# Nanobody mutations at the surface of an Acetobacter DsrE family protein

The target is a DsrE family protein from Acetobacter.

Target sequence: MSHPETEKADTNRGLAFFLCDNDFNRLHSAFMLAASALAMNRKVILFATGLGTKTLCREDRFDAAWQAAEAGLTAQGIATMATLREMIVAMHADLLVCETGLRRTGLKAEDMIEGVKIVGIPTFLDLSHDYKVITF

Starting nanobody, numbered sequentially rather than by an antibody scheme: QVQLQESGGGLVQAGGSLRLSCKASGIISRFSYVTWYRQAPGKERELVALILKDGAILTVDSVKGRFTISRDNVQNTVYLEMNNLKPEDTAVYYCNAGIRRTGEDYWGQGTQVTVSS

Structure prediction before any mutation:
């Protein structure tokens, strides 16, 4: 990295999100960061695994605690998880979910929003080779 | 099957204005999102602005304050109003729209915007 003015600019590296937590506030922050990166025209991979798998499920699979948190954000005029996900989809992020995460949460492929690909961690590592990886 | 038709591009001098239109052959309010992208020669396609079904809007920083996205559900059209145009805005502008529930994702053919100094 001795020549930042080369044809390949490091400042435009993609961000790859490793989403394994089920805490709504952490995941909401992750989605805010992902949407912001996409709005800056950076490539984004979202890889949901473990308990974080439900971040990519359909809204009707949100539990009561998540629905209450969404309503709280609406009351404060803050973008909800659902709105951030729609922006992320509209900006064409790569959406990945781990098969182990589906089994752990009891979710099936058909419970995911459209466009989600089921892959393993080795595939995620391969696809994110040139990305900065951030864990939530 | 939905078709998207962009129009309103052209040649304009720096500081000028253009209004791009993206007309859908179906009901535009059914789309989860409608997005404008642009692509300059030799560069990757980049986001410009988007509007969601619920009316939420995102405009990228490089055009914020100069470009405005809007939707007219009666005319089945999404607009990109571009003001204070700069030579770096020169690109082919593409309309994109999708339906999250079905995974449908449609692209128009593009409209050329050329900003001369």
């Amino acid at each position: 990295m001795s020549h930042p003015e080369t044809e390949k600019a490091d400042t435009n590296r993609g961000l790859a999100f490793f989403l394994c937590d089920n805490d709504f506030n952490r995941l909401h922050s992750a989605f805010m960061l992902a949407a912001s990166a996409l709005a800056m025209n950076r490539k984004v991979i979202l890889f949901a695994t473990g308990l974080g798998t439900k971040t990519l499920c359909r809204e009707d699979r949100f539990d009561a605690a998540w629905q209450a948190a969404e309503a709280g954000l609406t009351a404060q005029g803050i973008a909800t998880m659902a709105t951030l996900r729609e922006m992320i989809v509209a900006m064409h992020a790569d959406l990945l979910v781990c098969e182990t995460g589906l089994r752990r949460t009891g979710l099936k492929a058909e419970d995911m929003i459209e466009g989600v690909k089921i892959v393993g961690i080795p595939t995620f590592l391969d696809l994110s080779h040139d990305y900065k990886v951030i864990t939530f | 099957q939905v078709q998207l038709q962009e129009s309103g591009g052209g040649l304009v001098q720096a500081g000028g204005s253009l209004r791009l239109s993206c007309k859908a052959s179906g009901i535009i309010s059914r789309f989860s999102y409608v997005t404008w992208y642009r692509q300059a020669p030799g560069k990757e396609r980049e986001l410009v602005a988007l509007i969601l079904k619920d009316g939420a809007i995102l405009t990228v920083d490089s055009v914020k304050g100069r470009f405005t996205i809007s939707r007219d559900n009666v005319q089945n059209t999404v607009y990109l109003e571009m003001n204070n145009l700069k030579p770096e805005d020169t690109a082919v502008y593409y309309c994109n729209a999708g339906i999250r529930r079905t995974g449908e994702d449609y692209w128009g053919q593009g409209t050329q915007v050329t900003v001369s100094s």

Every structure and binding effect described here is a computational prediction, not a measurement.

## The contacts with target M91, E86 and A90

The first round changes L to N at position 50, in the binder's CDR2, where leucine packs against target M91. Built from the starting design, the variant is predicted to be a much weaker binder, and the starting design remains the incumbent. No reliable pose is found. Asparagine is close to leucine in size, so its polar amide is the likely difficulty beside a hydrophobic methionine.

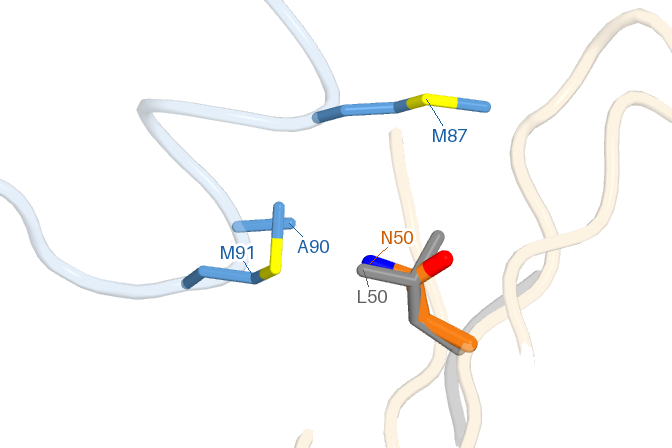
L to N at binder position 50 near target M87, A90 and M91, with the old side chain gray, the new one orange and target residues blue. These views use one predicted model apiece and draw its polar contacts as dashes; the text goes by what most predictions agree on, which may be fewer bonds.

In CDR3, binder R100 forms salt bridges with target E59 and E86 and also packs against E86. With R to H at position 100, the model expects poorer binding, and the mutation is dropped. Histidine hydrogen bonds to the backbone of E86 and packs on target E86 and V89. The salt bridges are gone, and the ring apparently offers too little in exchange.

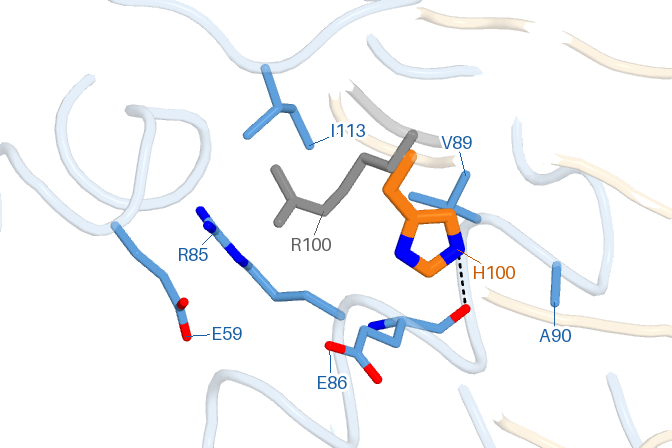
R to H at binder position 100, with target E59, E86 and V89.

Binder Y33, in CDR1, rests against target A90. Once Y to L at position 33 is made, the predicted interaction is severely undermined, and tyrosine stays. The variant has no dependable pose. Hydrophobicity alone seems insufficient here, perhaps because a broad ring covers the small alanine in a way that leucine cannot.

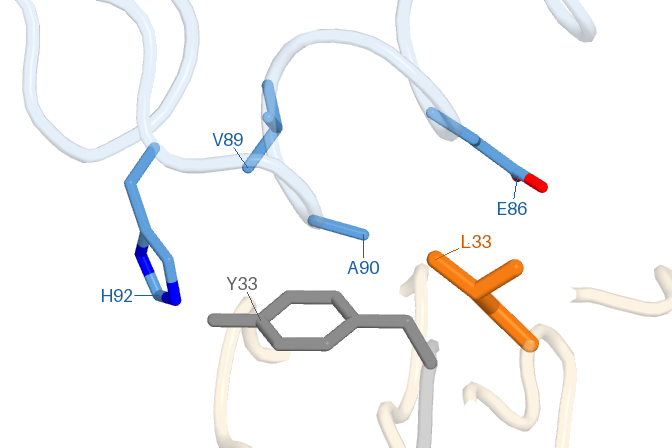
Y to L at binder position 33, with target V89, A90 and H92.

The next mutation, L to I at position 50, places an isomer at the binder's contact with target M91. Predicted affinity goes down, so the incumbent stands. Isoleucine still packs on M91 and also reaches target A90. The added contact does not explain the decline, although branching next to the backbone may make for a less comfortable fit.

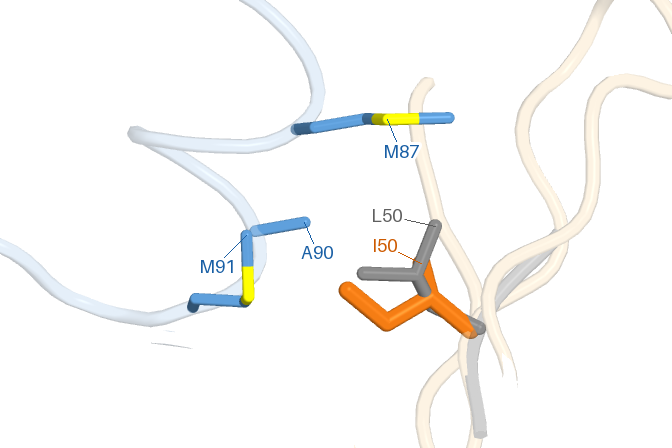
L to I at binder position 50, with target M87, A90 and M91.

R to S at position 100 shortens the binder side chain that pairs with target E59 and E86. The variant is modelled as the stronger binder and becomes the incumbent. Serine keeps neither salt bridge but hydrogen bonds to E86. Since histidine also gives up those bridges and fares worse, the benefit probably lies in a compact hydroxyl group that meets the glutamate without having to order a long, flexible chain.

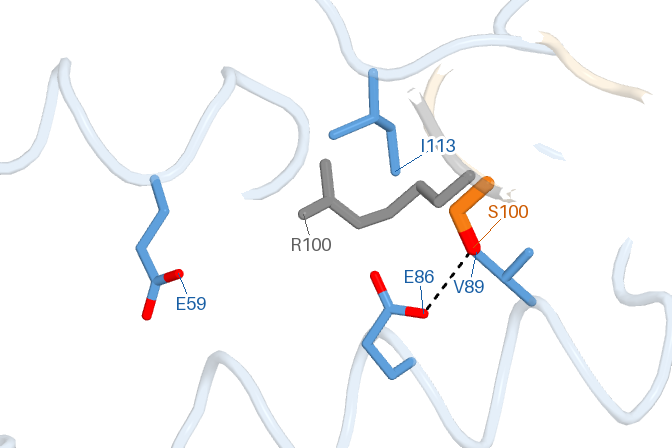
R to S at binder position 100, with target E59, E86, V89 and I113.

Y to L at position 33 is now tried in the design carrying S100, again replacing the ring that lies on target A90. This variant is expected to bind far worse and is discarded. As before, no credible pose emerges, which suggests that the preference for tyrosine holds with either arginine or serine at binder position 100.

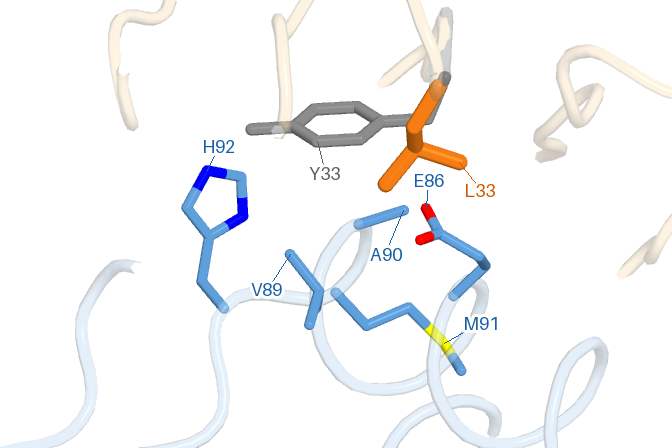
Y to L at binder position 33, laid onto the earlier design's pose, with target V89, A90 and M91.

L to G at position 50 removes the binder side chain that lies against target M91. With this mutation the computed interaction is greatly weakened, and leucine is retained. The complex cannot be modelled with confidence. Glycine presumably leaves a gap beside the methionine and may also loosen the local backbone.

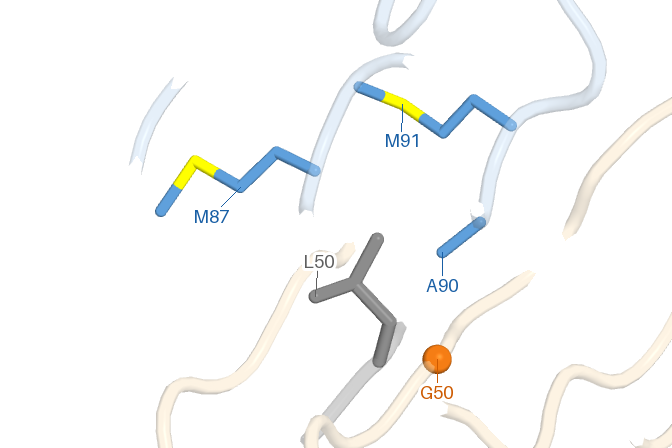
L to G at binder position 50, with target M87, A90 and M91.

## The margins near target A90, E114 and T83

Binder T35, in CDR1, only grazes target A90. On changing T to M at position 35, predicted affinity falls steeply, and the incumbent is unchanged. No trustworthy pose is obtained. A light contact need not imply spare room, and the longer methionine may crowd the space where binder Y33, Y37 and L50 meet the target helix.

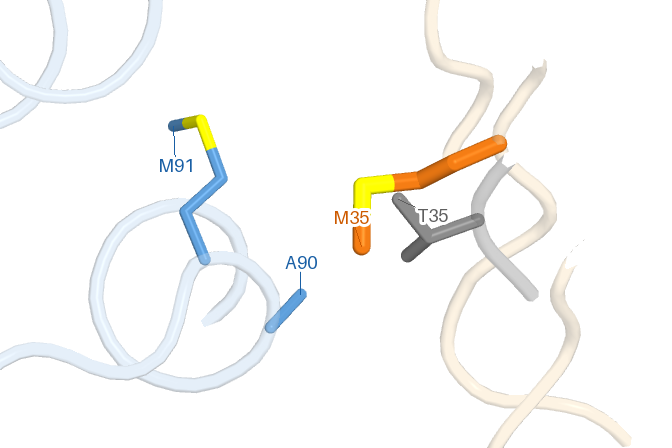
T to M at binder position 35, with target A90 and M91.

G to P at position 103 alters a CDR3 residue of the binder that just brushes target E114. The resulting variant is predicted to be much the weaker binder and is not carried forward. Proline touches E114 just as lightly, but the hydrogen bond from binder S100 to target E86 disappears. Its rigid ring probably reshapes the loop, so that the cost appears a few residues away.

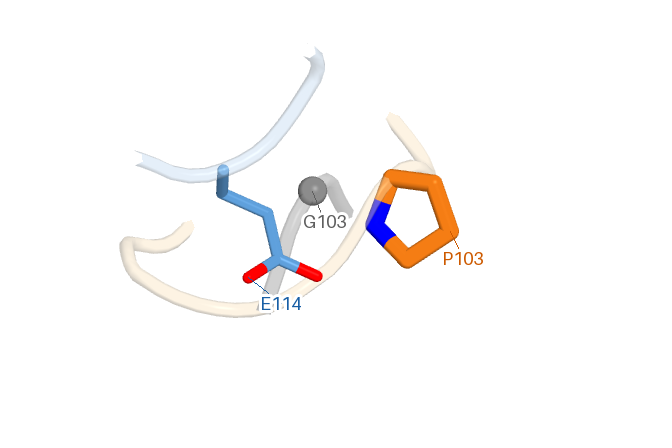
G to P at binder position 103, with target E114.

In CDR2, binder A56 makes only faint contact with target T83 and M87. With A to I at position 56, the model expects better binding, and this design, still carrying S100, becomes the incumbent. Isoleucine packs against T83, plausibly filling space that alanine leaves open.

Other contacts shift as well. Binder Y33 gains packing on target V89, binder W107 packs on target H92, and binder E44 forms a salt bridge with target K43, while binder V60 loses its packing on target A39. The improvement may therefore reflect a small resettling of the whole nanobody as well as the local contact.

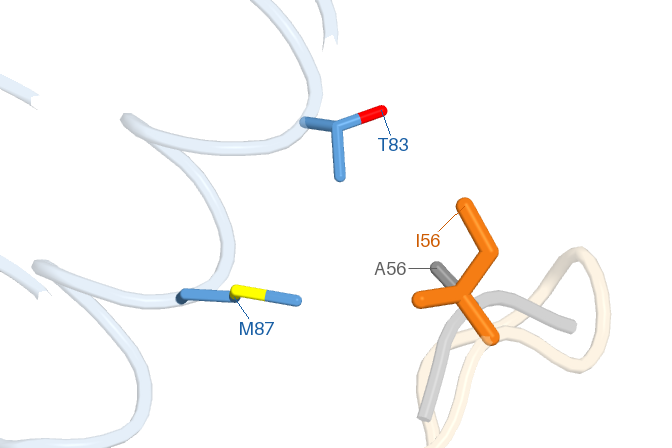
A to I at binder position 56, with target T83 and M87.

## CDR2 along the target helices

Binder L52 packs against target E86. Once L to D at position 52 is made, the modelled interaction is badly undermined, and the mutation is rejected. The variant yields no convincing pose. Leucine can lie along the hydrocarbon portion of a glutamate, whereas aspartate offers little nonpolar surface and brings a like charge, so lost packing and repulsion probably both contribute.

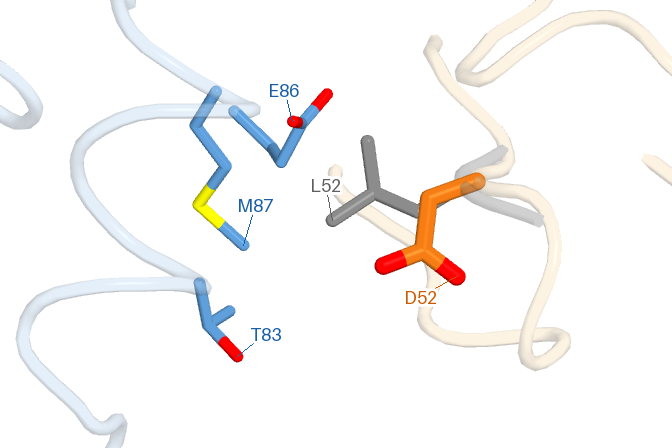
L to D at binder position 52, laid onto the earlier design's pose, with target T83, E86 and M87.

L to E at position 50 introduces a negative charge where the binder contacts target M91. Predicted affinity drops sharply, and the incumbent holds. No pose can be assigned with confidence. As with asparagine, the likely penalty is that a polar group must shed water without finding a partner on the methionine.

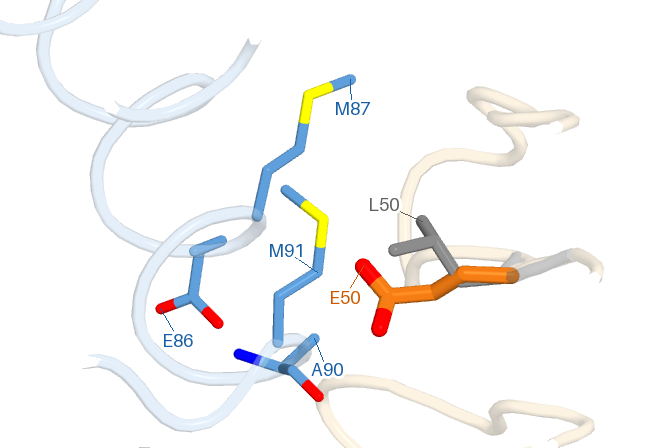
L to E at binder position 50, laid onto the earlier design's pose, with target E86, M87, A90 and M91.

In the incumbent, binder L58 packs on target A39 and M87. The variant with L to Y at position 58 is computed to be a far weaker binder and is set aside. Tyrosine packs on the same residues, so the contacts do not account for the loss. One possibility is that the larger, rigid ring sits poorly between these helical positions.

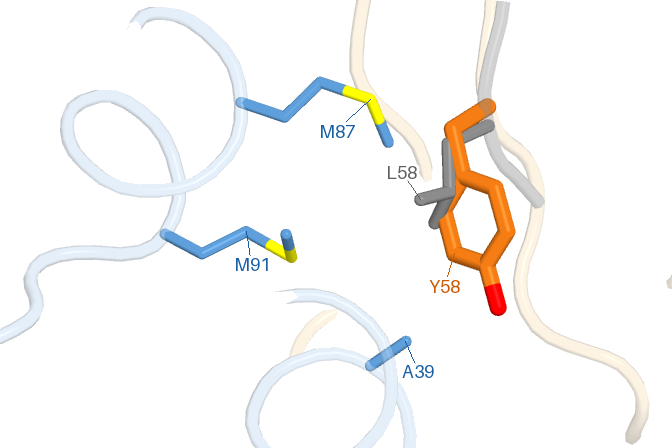
L to Y at binder position 58, with target A39, M87 and M91.

L to F at position 50 offers target M91 an aromatic ring in place of the binder's leucine. Binding is expected to be much worse, and leucine again remains. The model gives no reliable pose. Methionine often packs well against aromatic rings, so excess bulk is the more plausible cause. Together with the other mutations here, this suggests a site selective for size and shape as well as hydrophobicity.

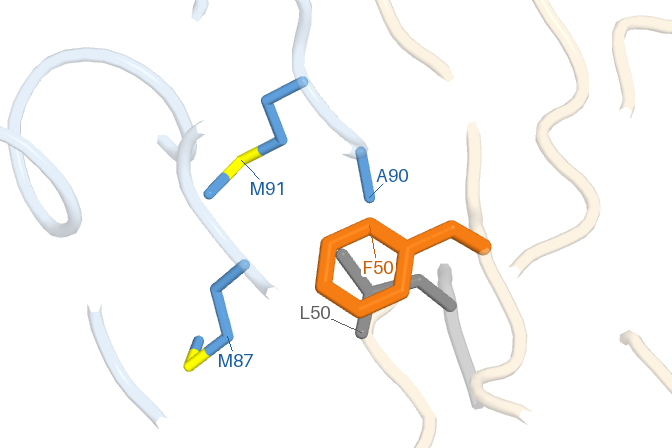
L to F at binder position 50, with target M87, A90 and M91.

## CDR3 beside target E86

Binder S100 hydrogen bonds to target E86 and, in the incumbent, packs on target V89. Once S to T at position 100 is made, the predicted interaction is strengthened, and the mutation is kept. Threonine preserves the hydrogen bond and packs on target E86, V89 and I113, so its extra methyl group seems to add nonpolar contact without displacing the hydroxyl. The neighbouring binder R101 also gains a backbone hydrogen bond to target R58 and a salt bridge with target E59, restoring a charge pairing once supplied by R100.

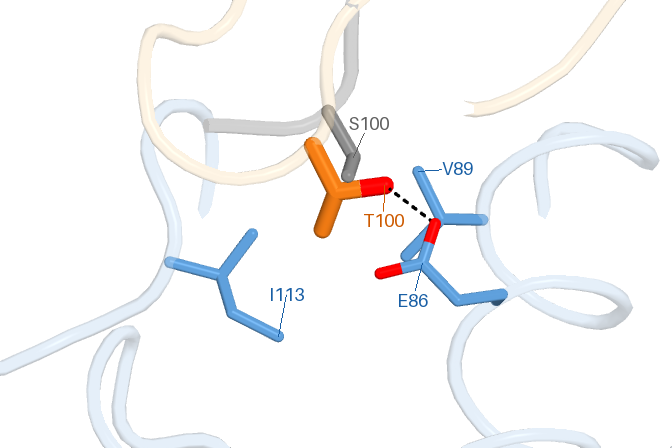
S to T at binder position 100, with target E86, V89 and I113.

## The resulting design and the target's preferences

The best design overall carries A to I at position 56 and R to T at position 100, the latter reached by way of serine. It is predicted to bind far better than the starting nanobody, and its interface is modelled with confidence.

Final sequence: QVQLQESGGGLVQAGGSLRLSCKASGIISRFSYVTWYRQAPGKERELVALILKDGIILTVDSVKGRFTISRDNVQNTVYLEMNNLKPEDTAVYYCNAGITRTGEDYWGQGTQVTVSS

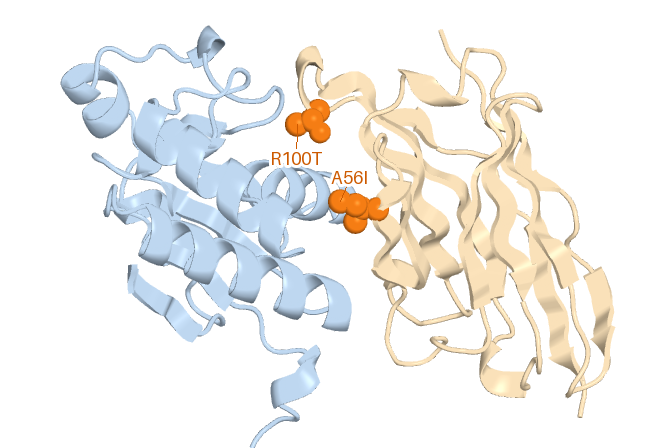
The whole final complex, with the target pale blue, the binder pale orange and the side chains that differ from the start shown as orange spheres.

The predictions favor a binder that closely covers the target's helical surface at T83, E86, M87, V89, A90 and M91, together with nearby A39. On the binder, this means tyrosine at position 33 over V89 and A90, leucine at 50 against M91, leucine at 52 along E86, and leucine at 58 across A39, M87 and M91. Isoleucine at 56 extends the packing to T83. At position 100 a small hydroxyl-bearing side chain is preferred, with threonine the best of those tried.

Polar contacts surround this patch. Binder Y37 hydrogen bonds to target H92 and the backbone of A90, binder D105 to H92, and the backbone of binder L47 to target N41. Binder E44 and R101 pair with target K43 and E59, respectively. These positions are not mutated, so their individual worth is untested.

The predictions disfavor polar, charged, smaller, bulkier or differently branched replacements for binder L50, an acid at position 52, leucine at 33, and the larger methionine at 35 or tyrosine at 58. They also disfavor histidine at 100 and proline at 103. What they favor is closely fitted nonpolar packing, with a compact hydrogen-bonding partner for target E86.